The starting design is a nanobody that sets all three CDR loops against its target, a PTS EIIB type-1 domain-containing protein from Actinomycetes.

Target sequence: MSQAETILNALGGWDNITDLQHCITRIRVDFKDDSKIDEAALREAGAFGVVVVGSHAQIVMGPQAEEIAEEISSLK

Starting nanobody: EVQLVESGGGVVQPGGSLRLSCAASGFTIRGTFMYWYRQAAGIERELIASIVGKNLTNYVDSVKGRFTISRDNSENTMYLQMNSLRAEDTGLYYCTAFLRLDPDPNSLDAALYWGQGTLVTVSS

Predicted structure:
């Protein structure tokens, strides 16, 4: 399973994601159900840090953020 | 002071191998986010390999199966084993680390620190 697939699963899949964007080092996600967000799995999949506030998450990935976000989008 | 010092570059024939080293000081490499970049003449720097967290590795397609990133926590040194080298692998290779800027554990501010680079030339 690729890093992108692992991160997507840790976010509850595209069924849970309502929007996904990226910055230089971060992936920004809006989602439906926070109980499907597995922060420990995100860290194990290579997240430098994770912040979840309400229905929004920022996942700091470092310089790979754009590539990973594009791969996740391709799995839609 | 964070320092990253690359070594092991040189001139090799196509099909040859090199092992690059990146000696780190000013931080402990265990569990950190580290990367190799390369830069060919006239081209922007390219991220080619990463090792993050508990040794989760990734590679760009052009080096998969030929390059292996690793690290030795006891020597505080990261490596790039480069096999089956091609002329297109010629370039300046940089060791990097993505490190926190702020000791506050609630801050996620971080920046990429760069070594000076080591030159790899693949020519017949």
């Amino acid at each position: 399973m690729s890093q992108a697939e692992t991160i997507l699963n840790a976010l509850g899949g595209w069924d849970n994601i309502t929007d996904l964007q990226h910055c230089i080092t971060r992936i920004r996600v809006d989602f439906k159900d926070d109980s499907k967000i597995d922060e420990a799995a995100l860290r194990e999949a290579g997240a430098f840090g994770v912040v979840v506030v309400g229905s929004h998450a920022q996942i700091v990935m470092g310089p790979q953020a754009e590539e990973i976000a594009e791969e996740i989008s391709s799995l839609k | 002071e964070v320092q990253l010092v690359e070594s092991g570059g040189g001139v090799v024939q196509p099909g040859g191998s090199l092992r690059l080293s990146c000696a780190a000081s000013g931080f402990t490499i265990r569990g950190t986010f580290m990367y190799w970049y390369r830069q060919a003449a006239g081209i922007e720097r390219e991220l080619i390999a990463s090792i993050v967290g508990k040794n989760l590795t990734n590679y760009v397609d052009s080096v998969k199966g030929r390059f292996t990133i690793s690290r030795d926590n006891s020597e505080n040194t990261m490596y790039l084993q480069m096999n089956s080298l091609r002329a297109e692998d010629t370039g300046l290779y940089y060791c990097t680390a993505f490190l926190r800027l702020d000791p506050d554990p609630n801050s996620l501010d971080a920046a990429l620190y760069w070594g000076q680079g080591t030159l790899v030339t693949v020519s017949s």

Numbering runs sequentially along each chain, not by an antibody scheme. CDR3 covers the target's strand residues Phe48, Val51 and Val60, CDR1 meets the neighbouring loops, and CDR2 hydrogen-bonds to target Gln3 and Gln64. Every structure and binding verdict here comes from computation, not experiment. Each step makes one or two swaps in the incumbent, the best nanobody so far.

Binder Phe98, in CDR3, rests against target Thr25, Phe48, Val60, Gly62 and Pro63. What does Phe98→Gln do?

Result: The variant is expected to be a much weaker binder. It has no reliable pose, but a polar amide probably suits this largely nonpolar patch poorly.

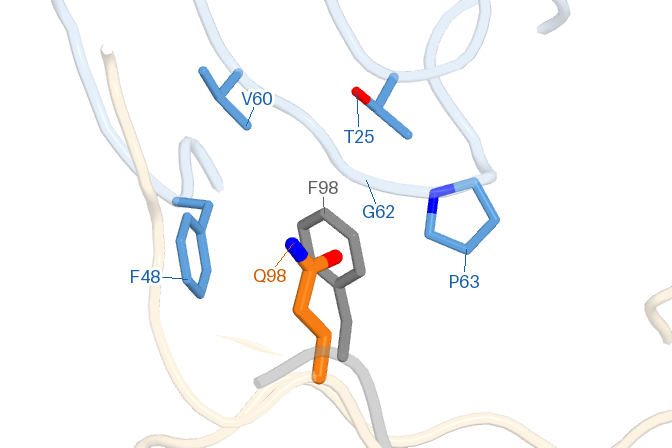
Phe98→Gln overlaid on the earlier pose, with the old side chain gray, the new one orange, and target Thr25, Phe48, Val60 and Pro63 blue. Each close-up shows one of several predicted models, with close polar atoms joined by dashes; the text follows the consensus of the predictions, so the two can differ.

Binder Tyr35, in CDR1, lies against target Pro63 and Gln64, while Leu112 in CDR3 grazes that proline. What follows from Tyr35→Ser with Leu112→Phe?

Result: A much weaker binder is expected, with no dependable placement. Serine may leave a gap where the ring was, though either swap could be responsible.

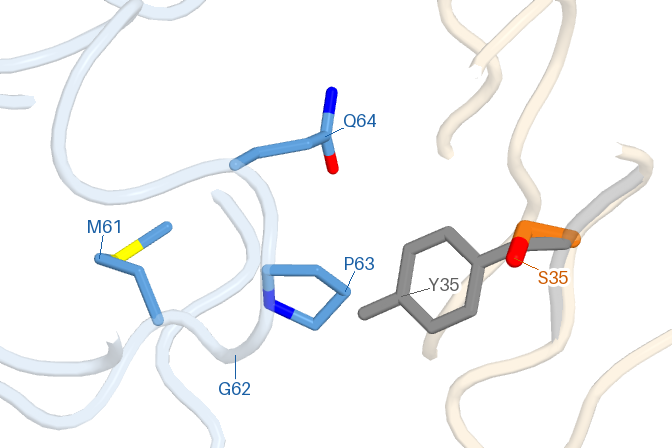
Tyr35→Ser overlaid on the earlier pose, beside target Pro63 and Gln64.

CDR1's Phe33 covers target Gly46, Ala47 and Phe48. How does Phe33→Met fare?

Result: This is expected to be a weaker binder. Its contacts are uncertain, but methionine may give up the ring's packing without adding anything in return.

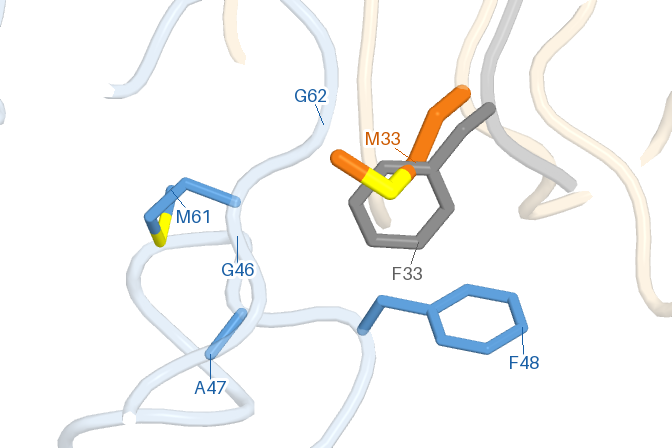
Phe33→Met beside target Gly46, Ala47 and Phe48.

CDR2's Asn58 hydrogen-bonds to target Gln3, and binder Phe98 sits by target Phe48. What about Asn58→Met with Phe98→Leu?

Result: The pair is expected to make a weaker binder, and its pose is unsettled. Losing either the amide's hydrogen bond or the ring's broad face could explain it.

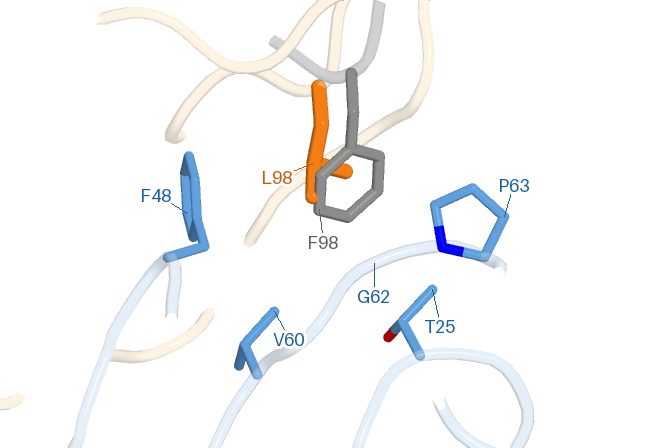
Phe98→Leu among target Thr25, Phe48 and Val60.

CDR2's Leu56 touches target Gln3 and Ala45. What if Phe98→Leu comes with Leu56→Ile instead?

Result: Again we expect a weaker binder, without a trustworthy pose. Suspicion falls on the shared swap at 98, although neither step isolates it.

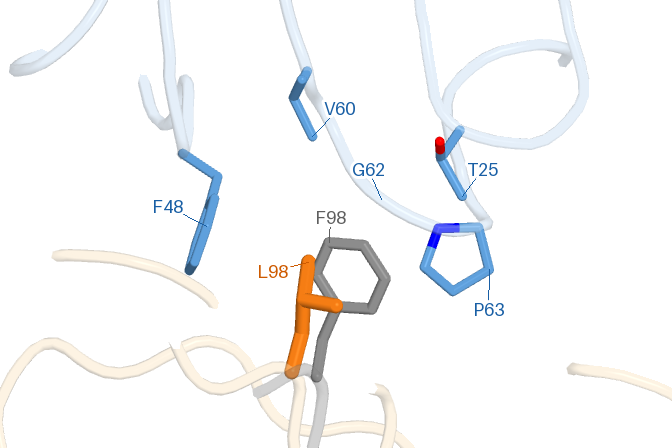
Phe98→Leu with target Phe48, Gly62 and Pro63.

CDR3's Pro103 has no lasting target contact. What happens when Pro103→Asp accompanies Phe98→Met, at the patch around target Phe48?

Result: This variant is also expected to be a weaker binder. Its placement is uncertain; methionine may fill the patch less well than a ring, or losing proline may loosen the loop.

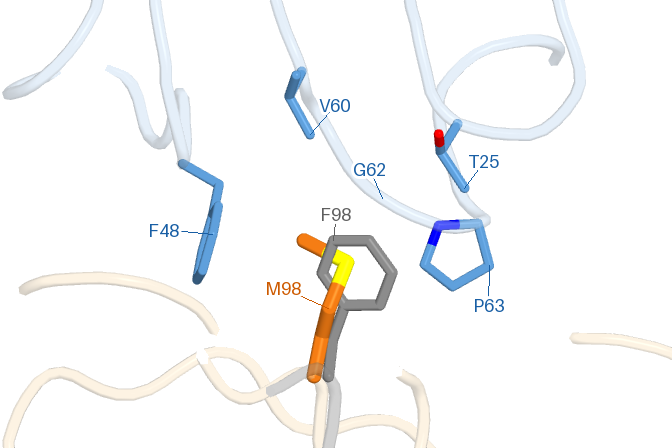
Phe98→Met near target Thr25, Phe48 and Pro63.

CDR3's Leu108 lies on target Gly49, Val51 and Val60. How does Leu108→Tyr do alongside Leu56→Ile, next to target Gln3 and Ala45?

Result: The design is expected to be a stronger binder, and both swaps enter the incumbent. Binder Ile56 keeps the same partners, while Tyr108 adds target Phe48 to leucine's set, although binder Phe98 loses touch with target Val60. The broader ring plausibly covers the strands better, but the gain belongs to the pair.

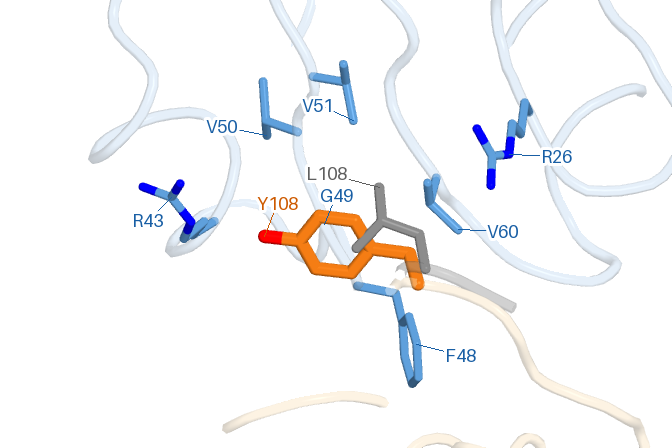
Leu108→Tyr against target Phe48, Gly49, Val51 and Val60.

Binder Tyr108 now spans target Phe48, Gly49, Val51 and Val60. What does Tyr108→Glu bring?

Result: It is expected to be a much weaker binder. No reliable pose emerges, but burying a carboxylate against nonpolar strands is likely to be costly.

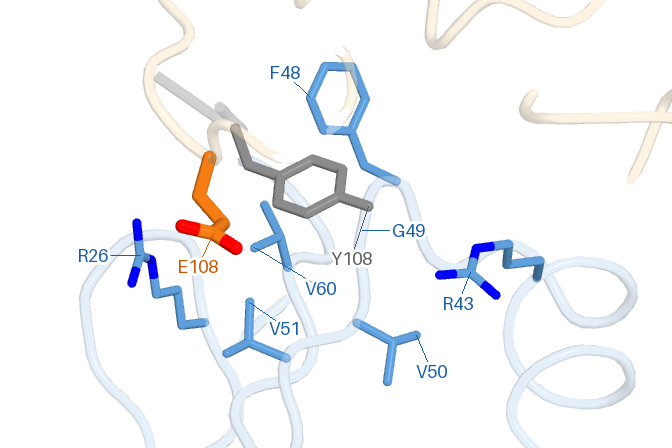
Tyr108→Glu with target Arg26, Phe48, Val51 and Val60.

Binder Phe33 still covers target Gly46 through Phe48, and binder Asn58 bonds to target Gln3. Where do Phe33→Asn and Asn58→Lys take us?

Result: We expect a stronger binder, and both swaps are carried forward. Binder Asn33 hydrogen-bonds to the backbone of target Gly46. The new lysine keeps the bond to target Gln3 and forms salt bridges with target Glu67 and Glu71, a sensible match for an acidic helix.

Nearby, binder Val52 meets target Gly46, and binder Lys54 makes a backbone-to-backbone hydrogen bond with target Glu44. These gains appear to outweigh the packing lost by binder Phe98 on target Pro63 and by binder Tyr108 on target Val60. Neither swap can take the credit alone.

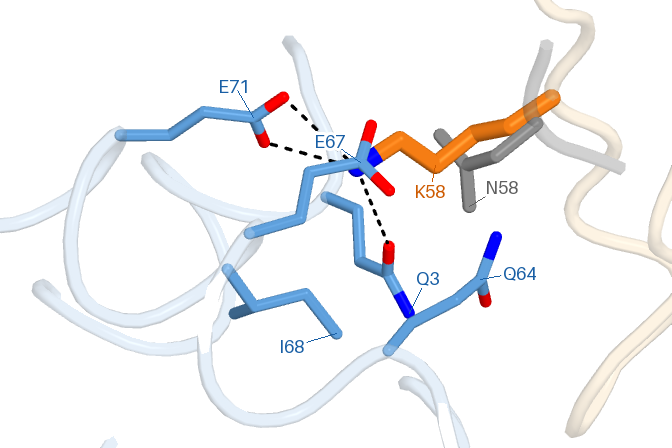
Asn58→Lys facing target Gln3, Glu67 and Glu71.

Binder Lys58 pairs with those helix glutamates, and CDR3's Arg100 leans on target Phe48. What comes of Lys58→Arg with Arg100→Gly?

Result: A much weaker binder is expected. Binder Arg58 retains lysine's partners, but Gly100 hardly reaches target Phe48. Binder Tyr108 also leaves target Gly49 and Val51 while meeting target Ile24, and binder Tyr35 loses target Gln64. Glycine is the likelier cause, since it removes packing and may let CDR3 shift.

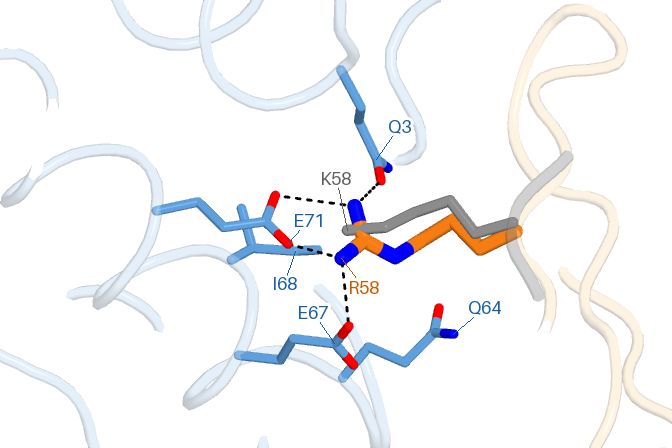
Lys58→Arg facing target Gln3, Glu67 and Glu71.

Binder Tyr35 sits on target Pro63 and Gln64, and CDR3's Ala110 touches target Phe48. How about Tyr35→Trp with Ala110→Glu?

Result: This is expected to be a much weaker binder, with no settled pose. Tryptophan may crowd the target loop, glutamate may put charge against a nonpolar ring, or both.

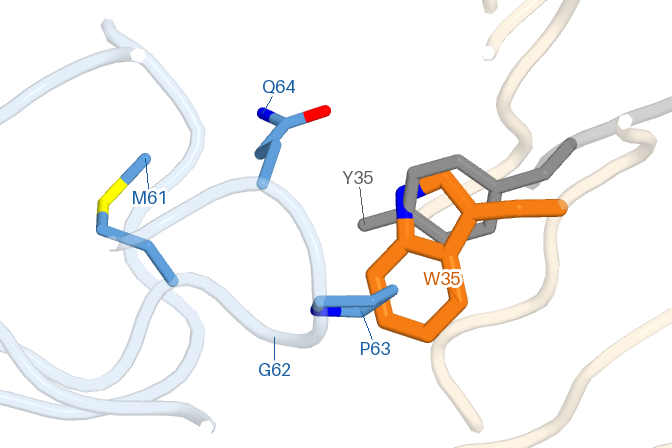
Tyr35→Trp beside the target loop from Met61 to Gln64.

And what of Tyr35→Leu alone, replacing that same ring on target Pro63 and Gln64?

Result: Here too a much weaker binder is expected. Leucine keeps only the proline contact. Binder Asn33 switches from target Gly46 to target Met61 and Gln64, and binder Lys54 lets go of target Glu44. Tyrosine's size and shape therefore seem to help position its neighbours.

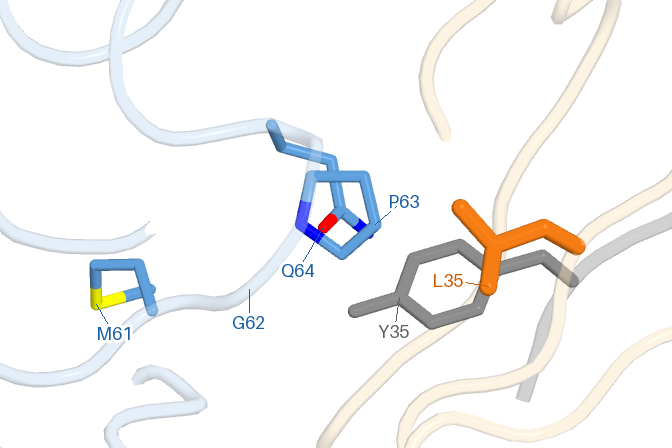
Tyr35→Leu beside target Pro63 and Gln64.

CDR3's Asp102 makes no consistent contact with the target. What should we expect from Asp102→Gly?

Result: The variant is expected to be a stronger binder and becomes the incumbent. Glycine makes no consistent contact either, so the contacts do not explain the gain.

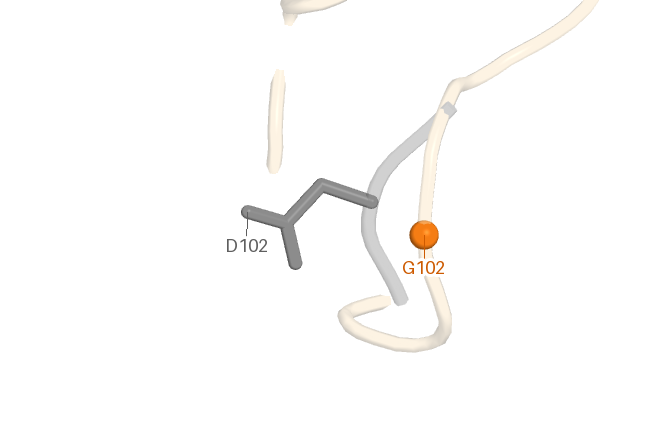
Asp102→Gly, with no target residue close enough to draw.

Binder Lys54 both bonds to and rests against target Glu44, while in this incumbent Phe98 touches target Thr25, Phe48, Val60 and Gly62. What do Lys54→His and Phe98→Met do together?

Result: They are expected to give a much weaker binder. Histidine preserves the backbone bond but not the packing, and methionine reaches only target Phe48 and Gly62. Binder Tyr35, Lys58 and Arg100 also lose contacts, suggesting that the disturbance spreads across the interface.

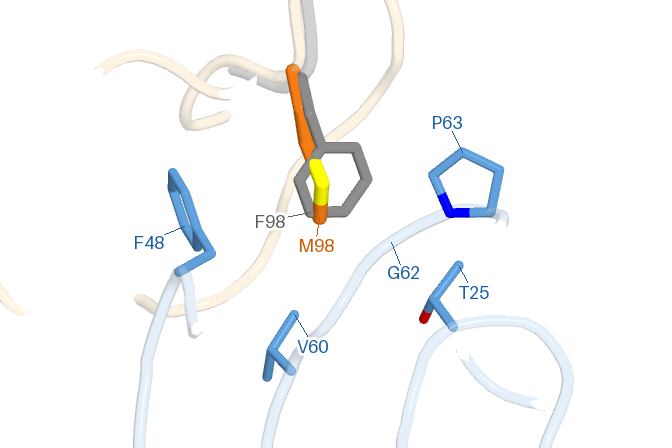
Phe98→Met among target Thr25, Phe48, Val60 and Gly62.

Binder Asn33 bonds to the backbone of target Gly46, which CDR2's Val52 also touches. What happens with Asn33→Phe and Val52→Thr?

Result: We expect a much weaker binder. Phenylalanine regains its earlier packing and threonine stays on target Gly46, but asparagine's hydrogen bond is gone. Binder Lys54 trades its backbone bond with target Glu44 for a salt bridge, and binder Tyr35 and Ile56 lose some packing as Tyr108 gains some. The backbone bonds may be worth more than their replacements, though threonine's part is not separated out.

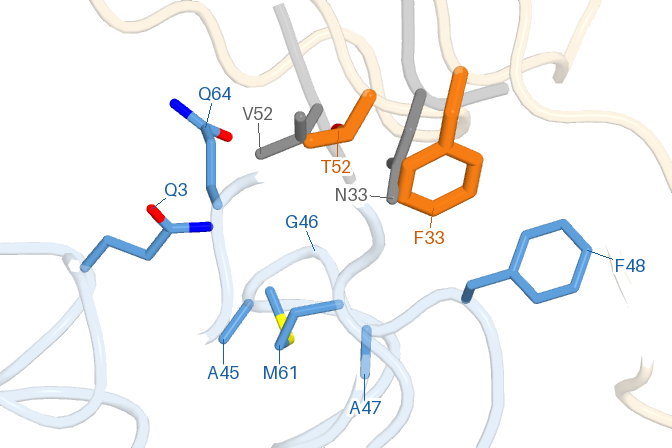
Asn33→Phe and Val52→Thr near target Gly46, Ala47 and Phe48.

Binder Lys58 engages target Gln3, Glu67 and Glu71, while CDR3's Leu99 just brushes target Phe48. How do Lys58→Phe and Leu99→Met fare?

Result: This is expected to be a much weaker binder. Phenylalanine lies against target Gln64 and Glu67 without the hydrogen bond or salt bridges, probably the main cost. Methionine stays peripheral, while binder Leu47 and Arg100 lose target Pro63 and Phe48, respectively.

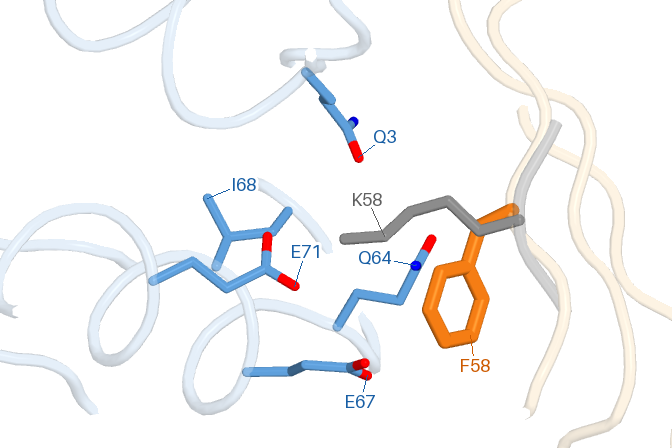
Lys58→Phe beside target Gln64, Glu67 and Glu71.

The best design overall carries Phe33→Asn, Leu56→Ile, Asn58→Lys, Asp102→Gly and Leu108→Tyr, and it is expected to be a much stronger binder than the start.

Final nanobody: EVQLVESGGGVVQPGGSLRLSCAASGFTIRGTNMYWYRQAAGIERELIASIVGKNITKYVDSVKGRFTISRDNSENTMYLQMNSLRAEDTGLYYCTAFLRLGPDPNSYDAALYWGQGTLVTVSS

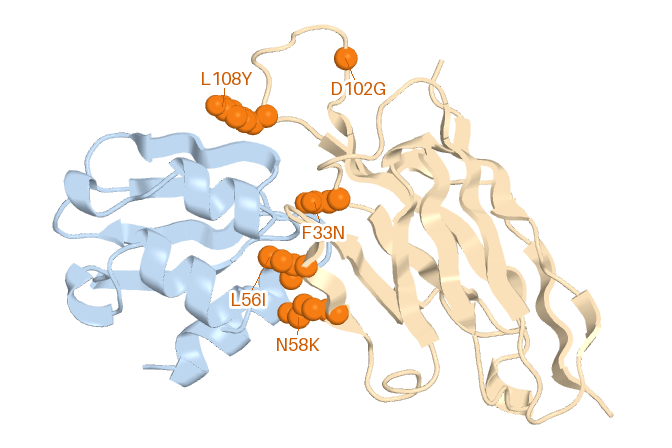
The final complex, with the target pale blue, the binder pale orange and side chains that differ from the start as orange spheres.

So what does this target want? Over its nonpolar strands, the predictions favor aromatic rings at binder Phe98 and Tyr108, with binder Arg100 and Ala110 flanking target Phe48. They favor binder Tyr35 on target Pro63 and Gln64, supported by framework Leu47 and a hydrogen bond from binder Ser50.

Around that core they favor matched polar groups: binder Asn33 and Lys54 bonding to the target backbone, binder Lys58 offering positive charge to the acidic helix, and binder Asp109 pairing with target Arg26, though that aspartate is never varied. Binder Ile56 supplies nonpolar packing at the edge, and Gly102 is preferred for reasons the contacts leave open.

The predictions argue against replacing the binder's rings at 35 and 98 or placing an acid at 108. Less certainly, because the swaps come in pairs, they also discourage glycine at 100, an acid at 110 and a nonpolar residue at 58.